Biochemist: The target is a bacterial zinc finger Ogr/Delta-type domain-containing protein: MVDQNQPRCPHCDRKMNKWRVPLASTWVNDFFYVCFNDDCPYYVQGWRRLWEKQATRASYRCRLDPDTGKFSPLPVWSADALKEDIIPDDG

The starting nanobody, numbered sequentially along its chain, is: QLQLVESGGGLVQAGGSMRLSCAASGSVGWYFFGWHRQAPGKQRELVAAILGRGTHYDDSVKGRFTISRDNTKNTVYLQMNSLKVEDTAVYYCARADDYNPDYFYWGQGTQVTVSS

Here is the predicted structure of the unmutated complex.
Amino acid sequence: MVDQNQPRCPHCDRKMNKWRVPLASTWVNDFFYVCFNDDCPYYVQGWRRLWEKQATRASYRCRLDPDTGKFSPLPVWSADALKEDIIPDDG
Amino acid sequence: QLQLVESGGGLVQAGGSMRLSCAASGSVGWYFFGWHRQAPGKQRELVAAILGRGTHYDDSVKGRFTISRDNTKNTVYLQMNSLKVEDTAVYYCARADDYNPDYFYWGQGTQVTVSS
Repeated sequence: MVDQNQPRCPHCDRKMNKWRVPLASTWVNDFFYVCFNDDCPYYVQGWRRLWEKQATRASYRCRLDPDTGKFSPLPVWSADALKEDIIPDDG
Repeated sequence: QLQLVESGGGLVQAGGSMRLSCAASGSVGWYFFGWHRQAPGKQRELVAAILGRGTHYDDSVKGRFTISRDNTKNTVYLQMNSLKVEDTAVYYCARADDYNPDYFYWGQGTQVTVSS
């Protein structure tokens, strides 16, 4: 079956997950697409960059706003951070 | 421009408790805040973070520290219980920028000193 309508991460070309936007956020979106590939160079390099620039042990995932098409960072503090809000794929 | 002001630090006996506050000039329902600490001669380390309903704690403080927020007061808290001498540090509140992944807004810090 051909995979449809699921965007790919511009940094690693893997399928992005739908991710539920937290209720406490200022975003109006119900969800974003997010790259949760632990080998994604954006995520992997983020650990080094945040340490070098901010002395912070954290990184970021690539986030896509489905309404605007804009990519933005999503801060994370571990490989498992925020994965509890992934919206499972429907078949 | 977002401003963050920490308060609540001071001197406390080991085993005691203390609550730090981070007052923000903008909404704290805004989703990524972290508490960091820096002991003398050490690198700054992330202690706790909150984003939406999700929380994260460093292993060294898990079960003893609790991060929370009060959107009506635009304030993020760090409740610190069972304090140890090794928790002595300057504690900083930080908020990630929405668009630049390499930038955080930082407060000026509040000193926490735990005596034996």

Structural biologist: All structures and binding effects here are computed, not measured, and may be mistaken.

Biochemist: Is the nanobody's W30Y variant predicted to bind more weakly or more strongly than the start, our template?

Structural biologist: Probably neither, so the template stays. In CDR1, W30 only grazes target A24, whereas tyrosine packs against target W19, P22, S25 and W27. Binder L51 also gains target L74, yet these extra contacts bring no predicted advantage.

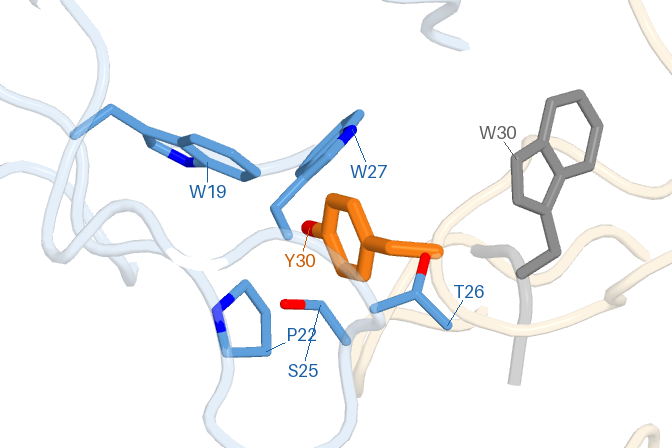
W30Y, with the old side chain gray, the new one orange, and target W19, P22, S25, T26 and W27 blue. The close-ups each come from a single predicted structure, whose polar contacts are dashed; some don't hold up in repeat predictions, and the text doesn't count them.

Biochemist: How would you classify the predicted effect of R53H on affinity: enhancing, neutral or detrimental?

Structural biologist: Neutral. This CDR2 arginine has no stable partner, while histidine rests against target P22. Binder F104 loses target T56, so one small contact may simply replace another.

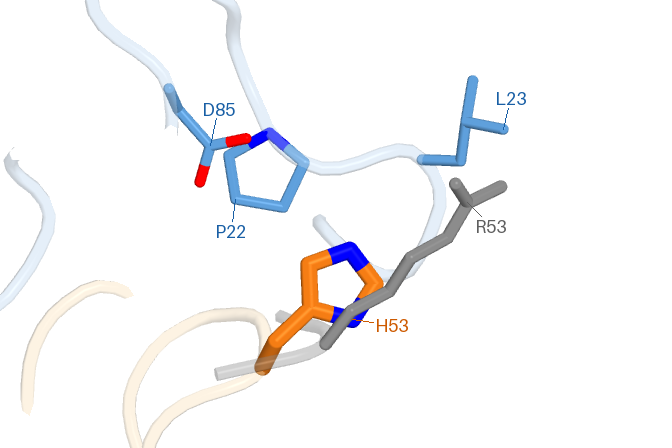
R53H beside target P22, L23 and D85.

Biochemist: Which way does computed affinity move with G29W?

Structural biologist: It is expected to stay put. The CDR1 glycine brushes target A24 and T26, and the much larger tryptophan only skims target S25, apparently finding nowhere to bury its ring.

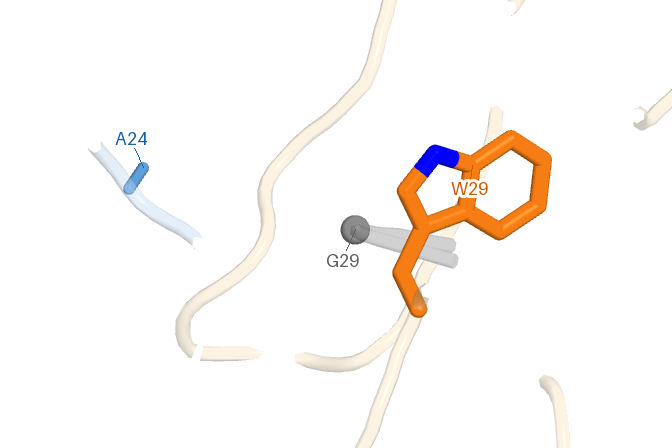
G29W with target A24.

Biochemist: Is the A49I design expected to bind more weakly than the template, or more strongly?

Structural biologist: Roughly equally, most likely. A49 in CDR2 lies against target W77, while isoleucine makes no consistent contact. That small patch of packing seems dispensable.

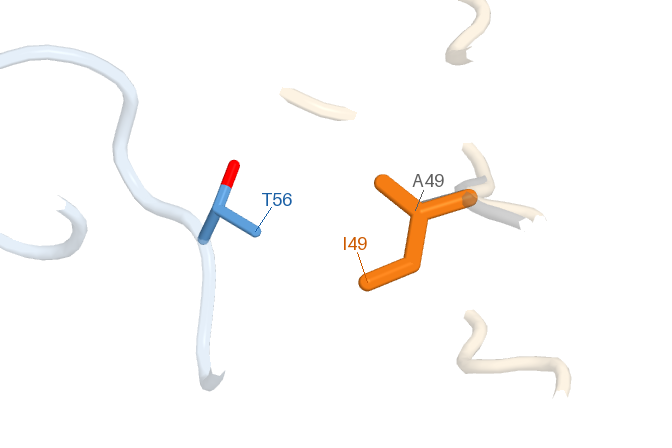
A49I near target T56, with the old binder superimposed on the new pose.

Biochemist: Is Y31K enhancing, neutral or detrimental?

Structural biologist: Neutral in the model. The CDR1 tyrosine packs against target W27, and lysine finds no lasting partner, which suggests that this aromatic pairing contributes little.

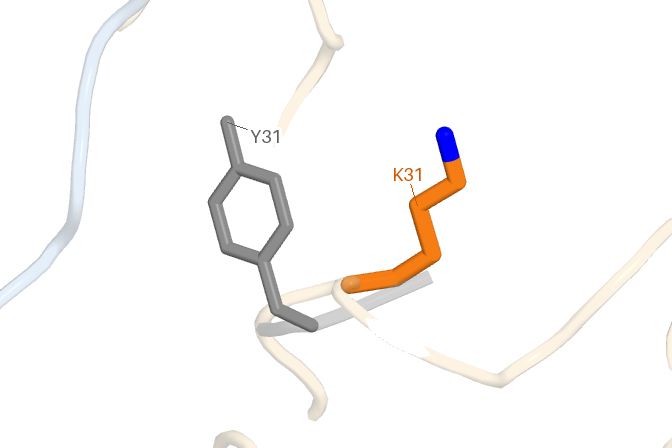
Y31K, with the old binder overlaid on the new pose and no target residue close enough to draw.

Biochemist: In which direction does F104D take modelled affinity?

Structural biologist: Downward, the prediction says, so F104 stays. This CDR3 ring sits against target L50, Q54 and T56, and with aspartate the binder cannot be placed reliably. A short, charged side chain is probably a poor cover for the leucine and its neighbours.

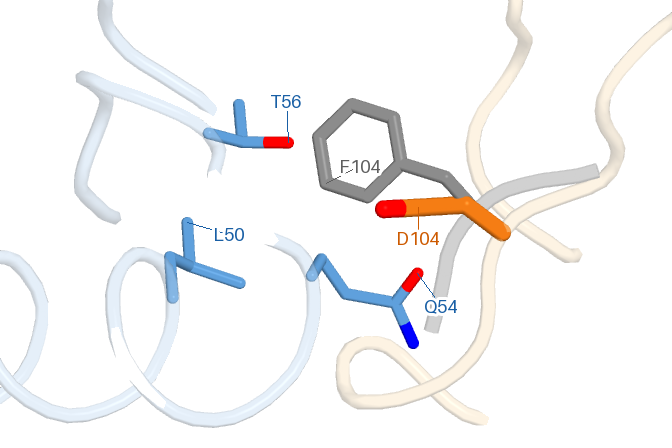
F104D laid onto the template's pose, with target L50, Q54 and T56.

Biochemist: Would Y99D make predicted binding weaker or stronger?

Structural biologist: Probably neither, and the template keeps its tyrosine. Y99 in CDR3 only brushes target K70, S72 and P73, while aspartate forms a salt bridge with that lysine. The cost of pulling water off both charges may cancel their attraction.

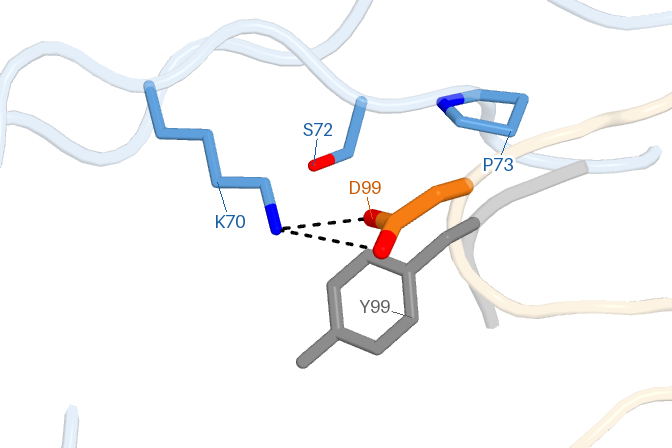
Y99D beside target K70, S72 and P73.

Biochemist: Does R53W count as enhancing, neutral or detrimental?

Structural biologist: Neutral, as computed, so R53 remains. Where arginine has no steady partner, tryptophan lies against target W19, P22, S25, W27, L74 and L82. The pose shifts, with binder Y31 reaching target P75 and binder H36 hydrogen bonding to target T56. The contacts don't explain why all this yields no gain.

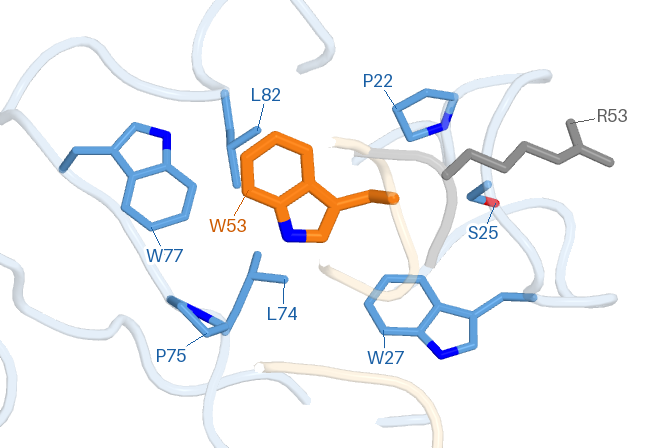
R53W among target P22, S25, W27, L74, P75, W77 and L82, with the old binder overlaid on the new pose.

Biochemist: Where does predicted affinity go with F104T?

Structural biologist: Downward, most likely. The ring that covers target L50, Q54 and T56 is gone, and no dependable binding arrangement emerges. Since uncharged threonine suffers as aspartate does, the likely problem is the loss of a large nonpolar surface.

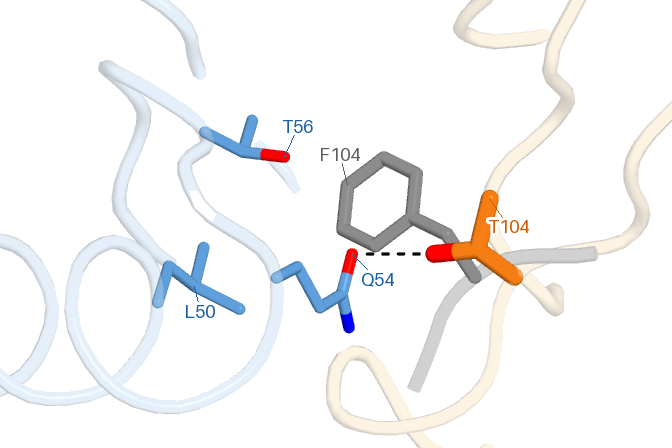
F104T with target L50, Q54 and T56.

Biochemist: Is the D102Q design expected to be a weaker or a stronger binder?

Structural biologist: Weaker, by prediction. D102 in CDR3 packs against target K53, makes a backbone hydrogen bond to target Q54 and hydrogen bonds to target Y60. With glutamine the docking becomes uncertain. A short, negative side chain may suit this spot near target R49 and K53.

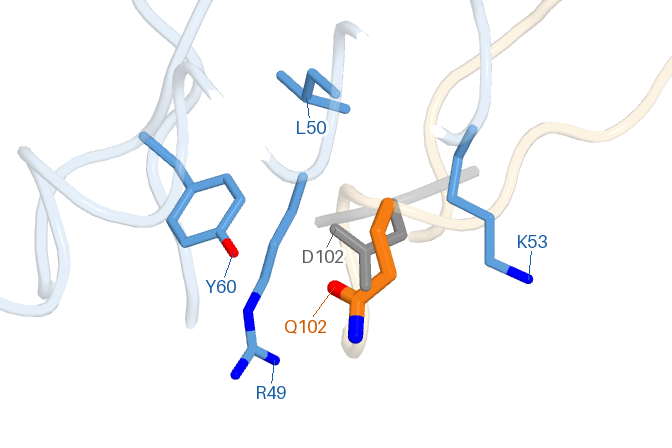
D102Q with target R49, L50, K53 and Y60.

Biochemist: How would you class A96M: enhancing, neutral or detrimental?

Structural biologist: Enhancing, as modelled, and this design becomes the template. The CDR3 alanine hardly reaches target P75, whereas methionine packs against target L50, P73 and P75. Its flexible, nonpolar chain plausibly fills space over this hydrophobic patch, outweighing binder F104's lost contact with target T56.

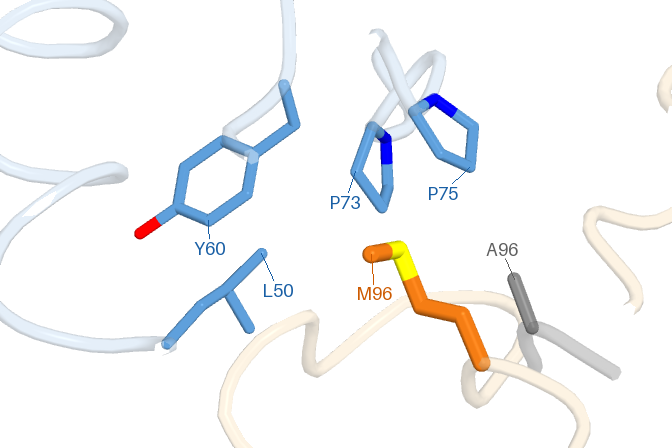
A96M with target L50, Y60, P73 and P75.

Biochemist: Which way does the binder mutation H56T move computed affinity?

Structural biologist: Upward in the prediction, so it joins A96M in the template. The CDR2 histidine packs against and hydrogen bonds to target W77, while threonine has no regular partner. Binder F32 and A49 also lose target W77, and binder M96 loses target P75. These losses don't explain a gain, though the smaller residue may let the nanobody settle differently.

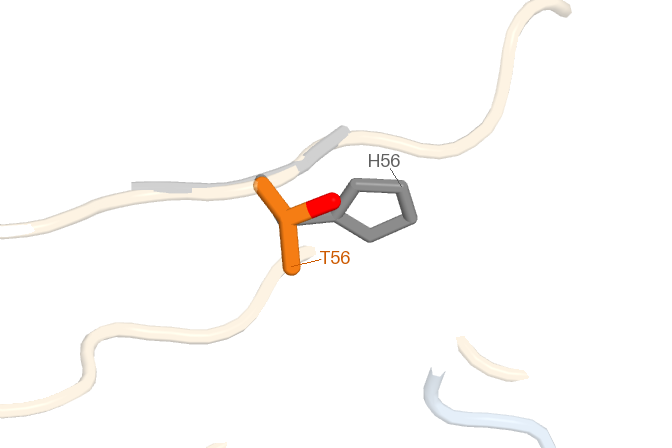
H56T, with the old binder superimposed on the new pose and no target residue within drawing range.

Biochemist: Is the W30G design predicted to bind more weakly or more strongly than this template?

Structural biologist: More weakly, as modelled. W30 now packs against target P22, S25, W27 and L82, while glycine merely grazes S25 and W27, so a largely nonpolar patch presumably loses its cover. Elsewhere, binder T56, M96 and D102 gain contacts, but binder F32 and N71 lose packing, and the backbone hydrogen bond from binder D98 to target S72 disappears.

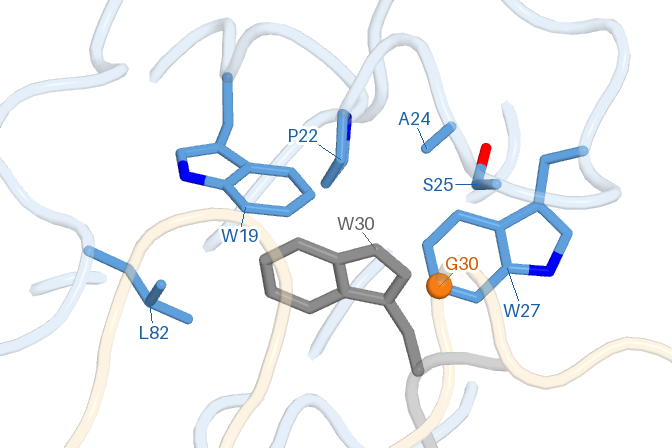
W30G with target W19, P22, A24, S25, W27 and L82.

Biochemist: Is the effect of G54D enhancing, neutral or detrimental?

Structural biologist: Predicted to be neutral, so glycine stays. This CDR2 position goes from skimming target W77 to packing against it. Binder T56 also reaches that tryptophan and binder Y99 meets target S72, without evident benefit.

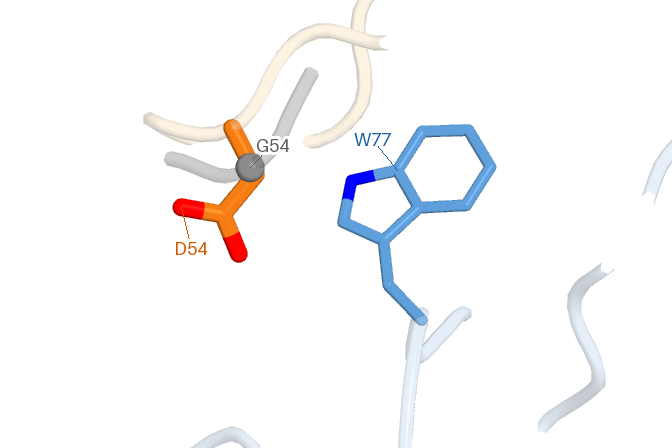
G54D beside target W77.

Biochemist: In which direction does Y99D move expected affinity on the current template?

Structural biologist: Downward, as computed. Y99 now packs against target K70, and aspartate again offers a salt bridge instead. Binder D102 gains hydrogen bonds to target Q54 and Y60, but binder M96 trades target P73 for P75, and binder D98 loses its bond to target S72. The same mutation looks neutral on the starting design, perhaps because tyrosine does less there.

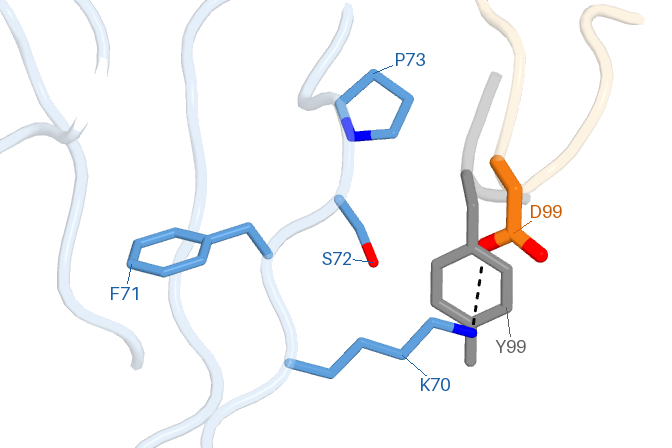
Y99D with target K70, F71, S72 and P73.

Biochemist: Is G54A predicted to give weaker or stronger binding?

Structural biologist: Weaker, most likely. Alanine packs against target W77, which glycine only brushes, and binder T56 and M96 gain target W77 and P75 respectively. Since the larger aspartate is tolerated, neither crowding nor a strict need for glycine fits. The bond from binder D98 to target S72 is lost again and may matter, but the cause is unclear.

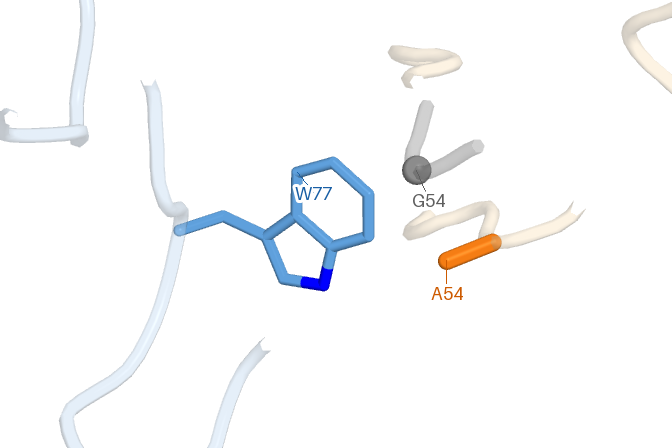
G54A beside target W77.

Biochemist: Would you call F32H enhancing, neutral or detrimental?

Structural biologist: Enhancing, by prediction, and it is carried into the template. The CDR1 phenylalanine rests against target T56. Histidine keeps that contact, adds a hydrogen bond to the same threonine, and reaches target L50 and Q54. A ring with polar nitrogens seems well matched to this partly polar surface.

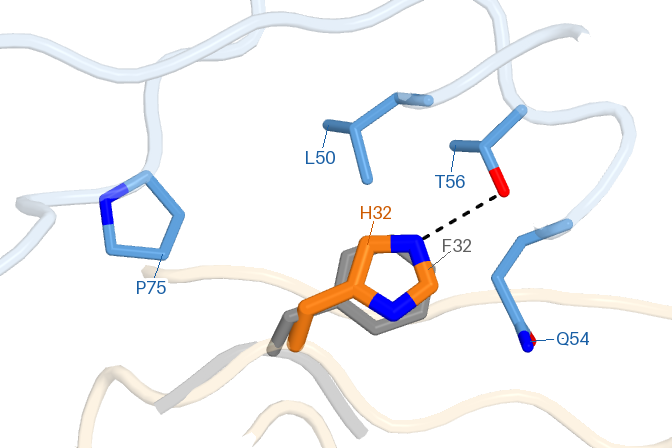
F32H with target L50, Q54, T56 and P75.

Biochemist: Where does D102P send predicted affinity?

Structural biologist: Sharply downward, in the model. In this template D102 forms a salt bridge with target R49, and with proline no convincing complex appears. Proline removes the charge, as glutamine does, and may also distort CDR3 by restricting its backbone.

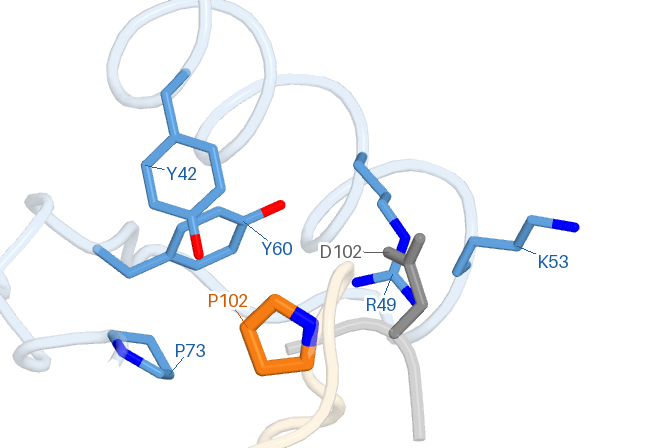
D102P with target Y42, R49, K53, Y60 and P73.

Biochemist: Is the binder's T56L variant expected to bind more weakly than the template, or more strongly?

Structural biologist: Far more weakly, by prediction. Binder T56 only grazes the target's own T56, and leucine leaves the nanobody without a trustworthy placement. Histidine also fares worse than threonine here, so larger side chains may obstruct a close approach.

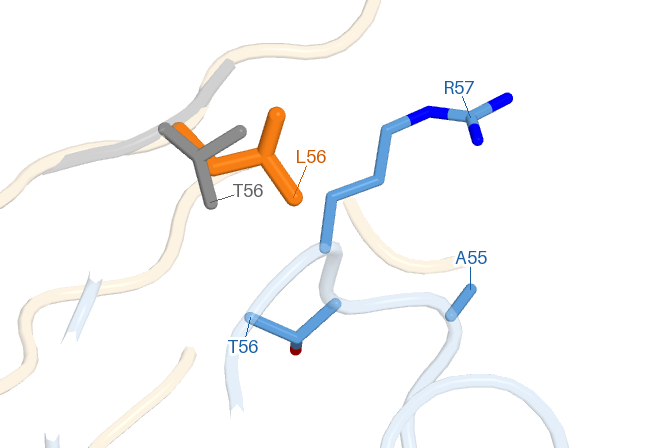
Binder T56L laid onto the template's pose, with target A55, T56 and R57.

Biochemist: Which design ranks highest overall?

Structural biologist: The F32H/H56T/A96M variant, which is predicted to bind far better than the start, with moderate confidence in its modelled interface. Its sequence is: QLQLVESGGGLVQAGGSMRLSCAASGSVGWYHFGWHRQAPGKQRELVAAILGRGTTYDDSVKGRFTISRDNTKNTVYLQMNSLKVEDTAVYYCARMDDYNPDYFYWGQGTQVTVSS

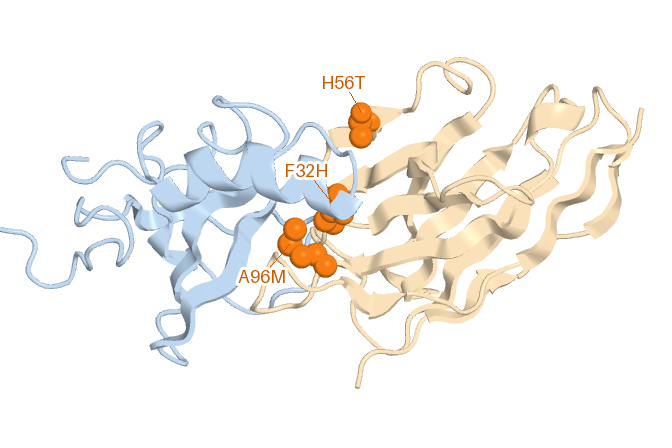
The whole final complex, with the target pale blue, the binder pale orange and the side chains that differ from the start as orange spheres.

Biochemist: So what does this target want from a binder?

Structural biologist: The predictions favor nonpolar cover around target L50 and P73, supplied by a long hydrophobic side chain at binder position 96 and an aromatic ring at 104. Nearby, they favor histidine at binder position 32, which both packs and hydrogen bonds at target T56, and aspartate at 102, facing target R49. Binder position 30 suits a large aromatic over target P22, W27 and L82, while binder position 56 does best with a compact threonine. In that setting, binder Y99 is preferred to aspartate against target K70.

They argue against small polar residues at binder position 104, glutamine or especially proline at 102, bulk at 56, glycine at 30 and alanine at 54. The backbone bond between binder D98 and target S72 may be worth preserving, since its loss accompanies several predicted declines. Extra contacts alone are a poor guide, as even a well-surrounded tryptophan at binder position 53 leaves predicted affinity about where it is.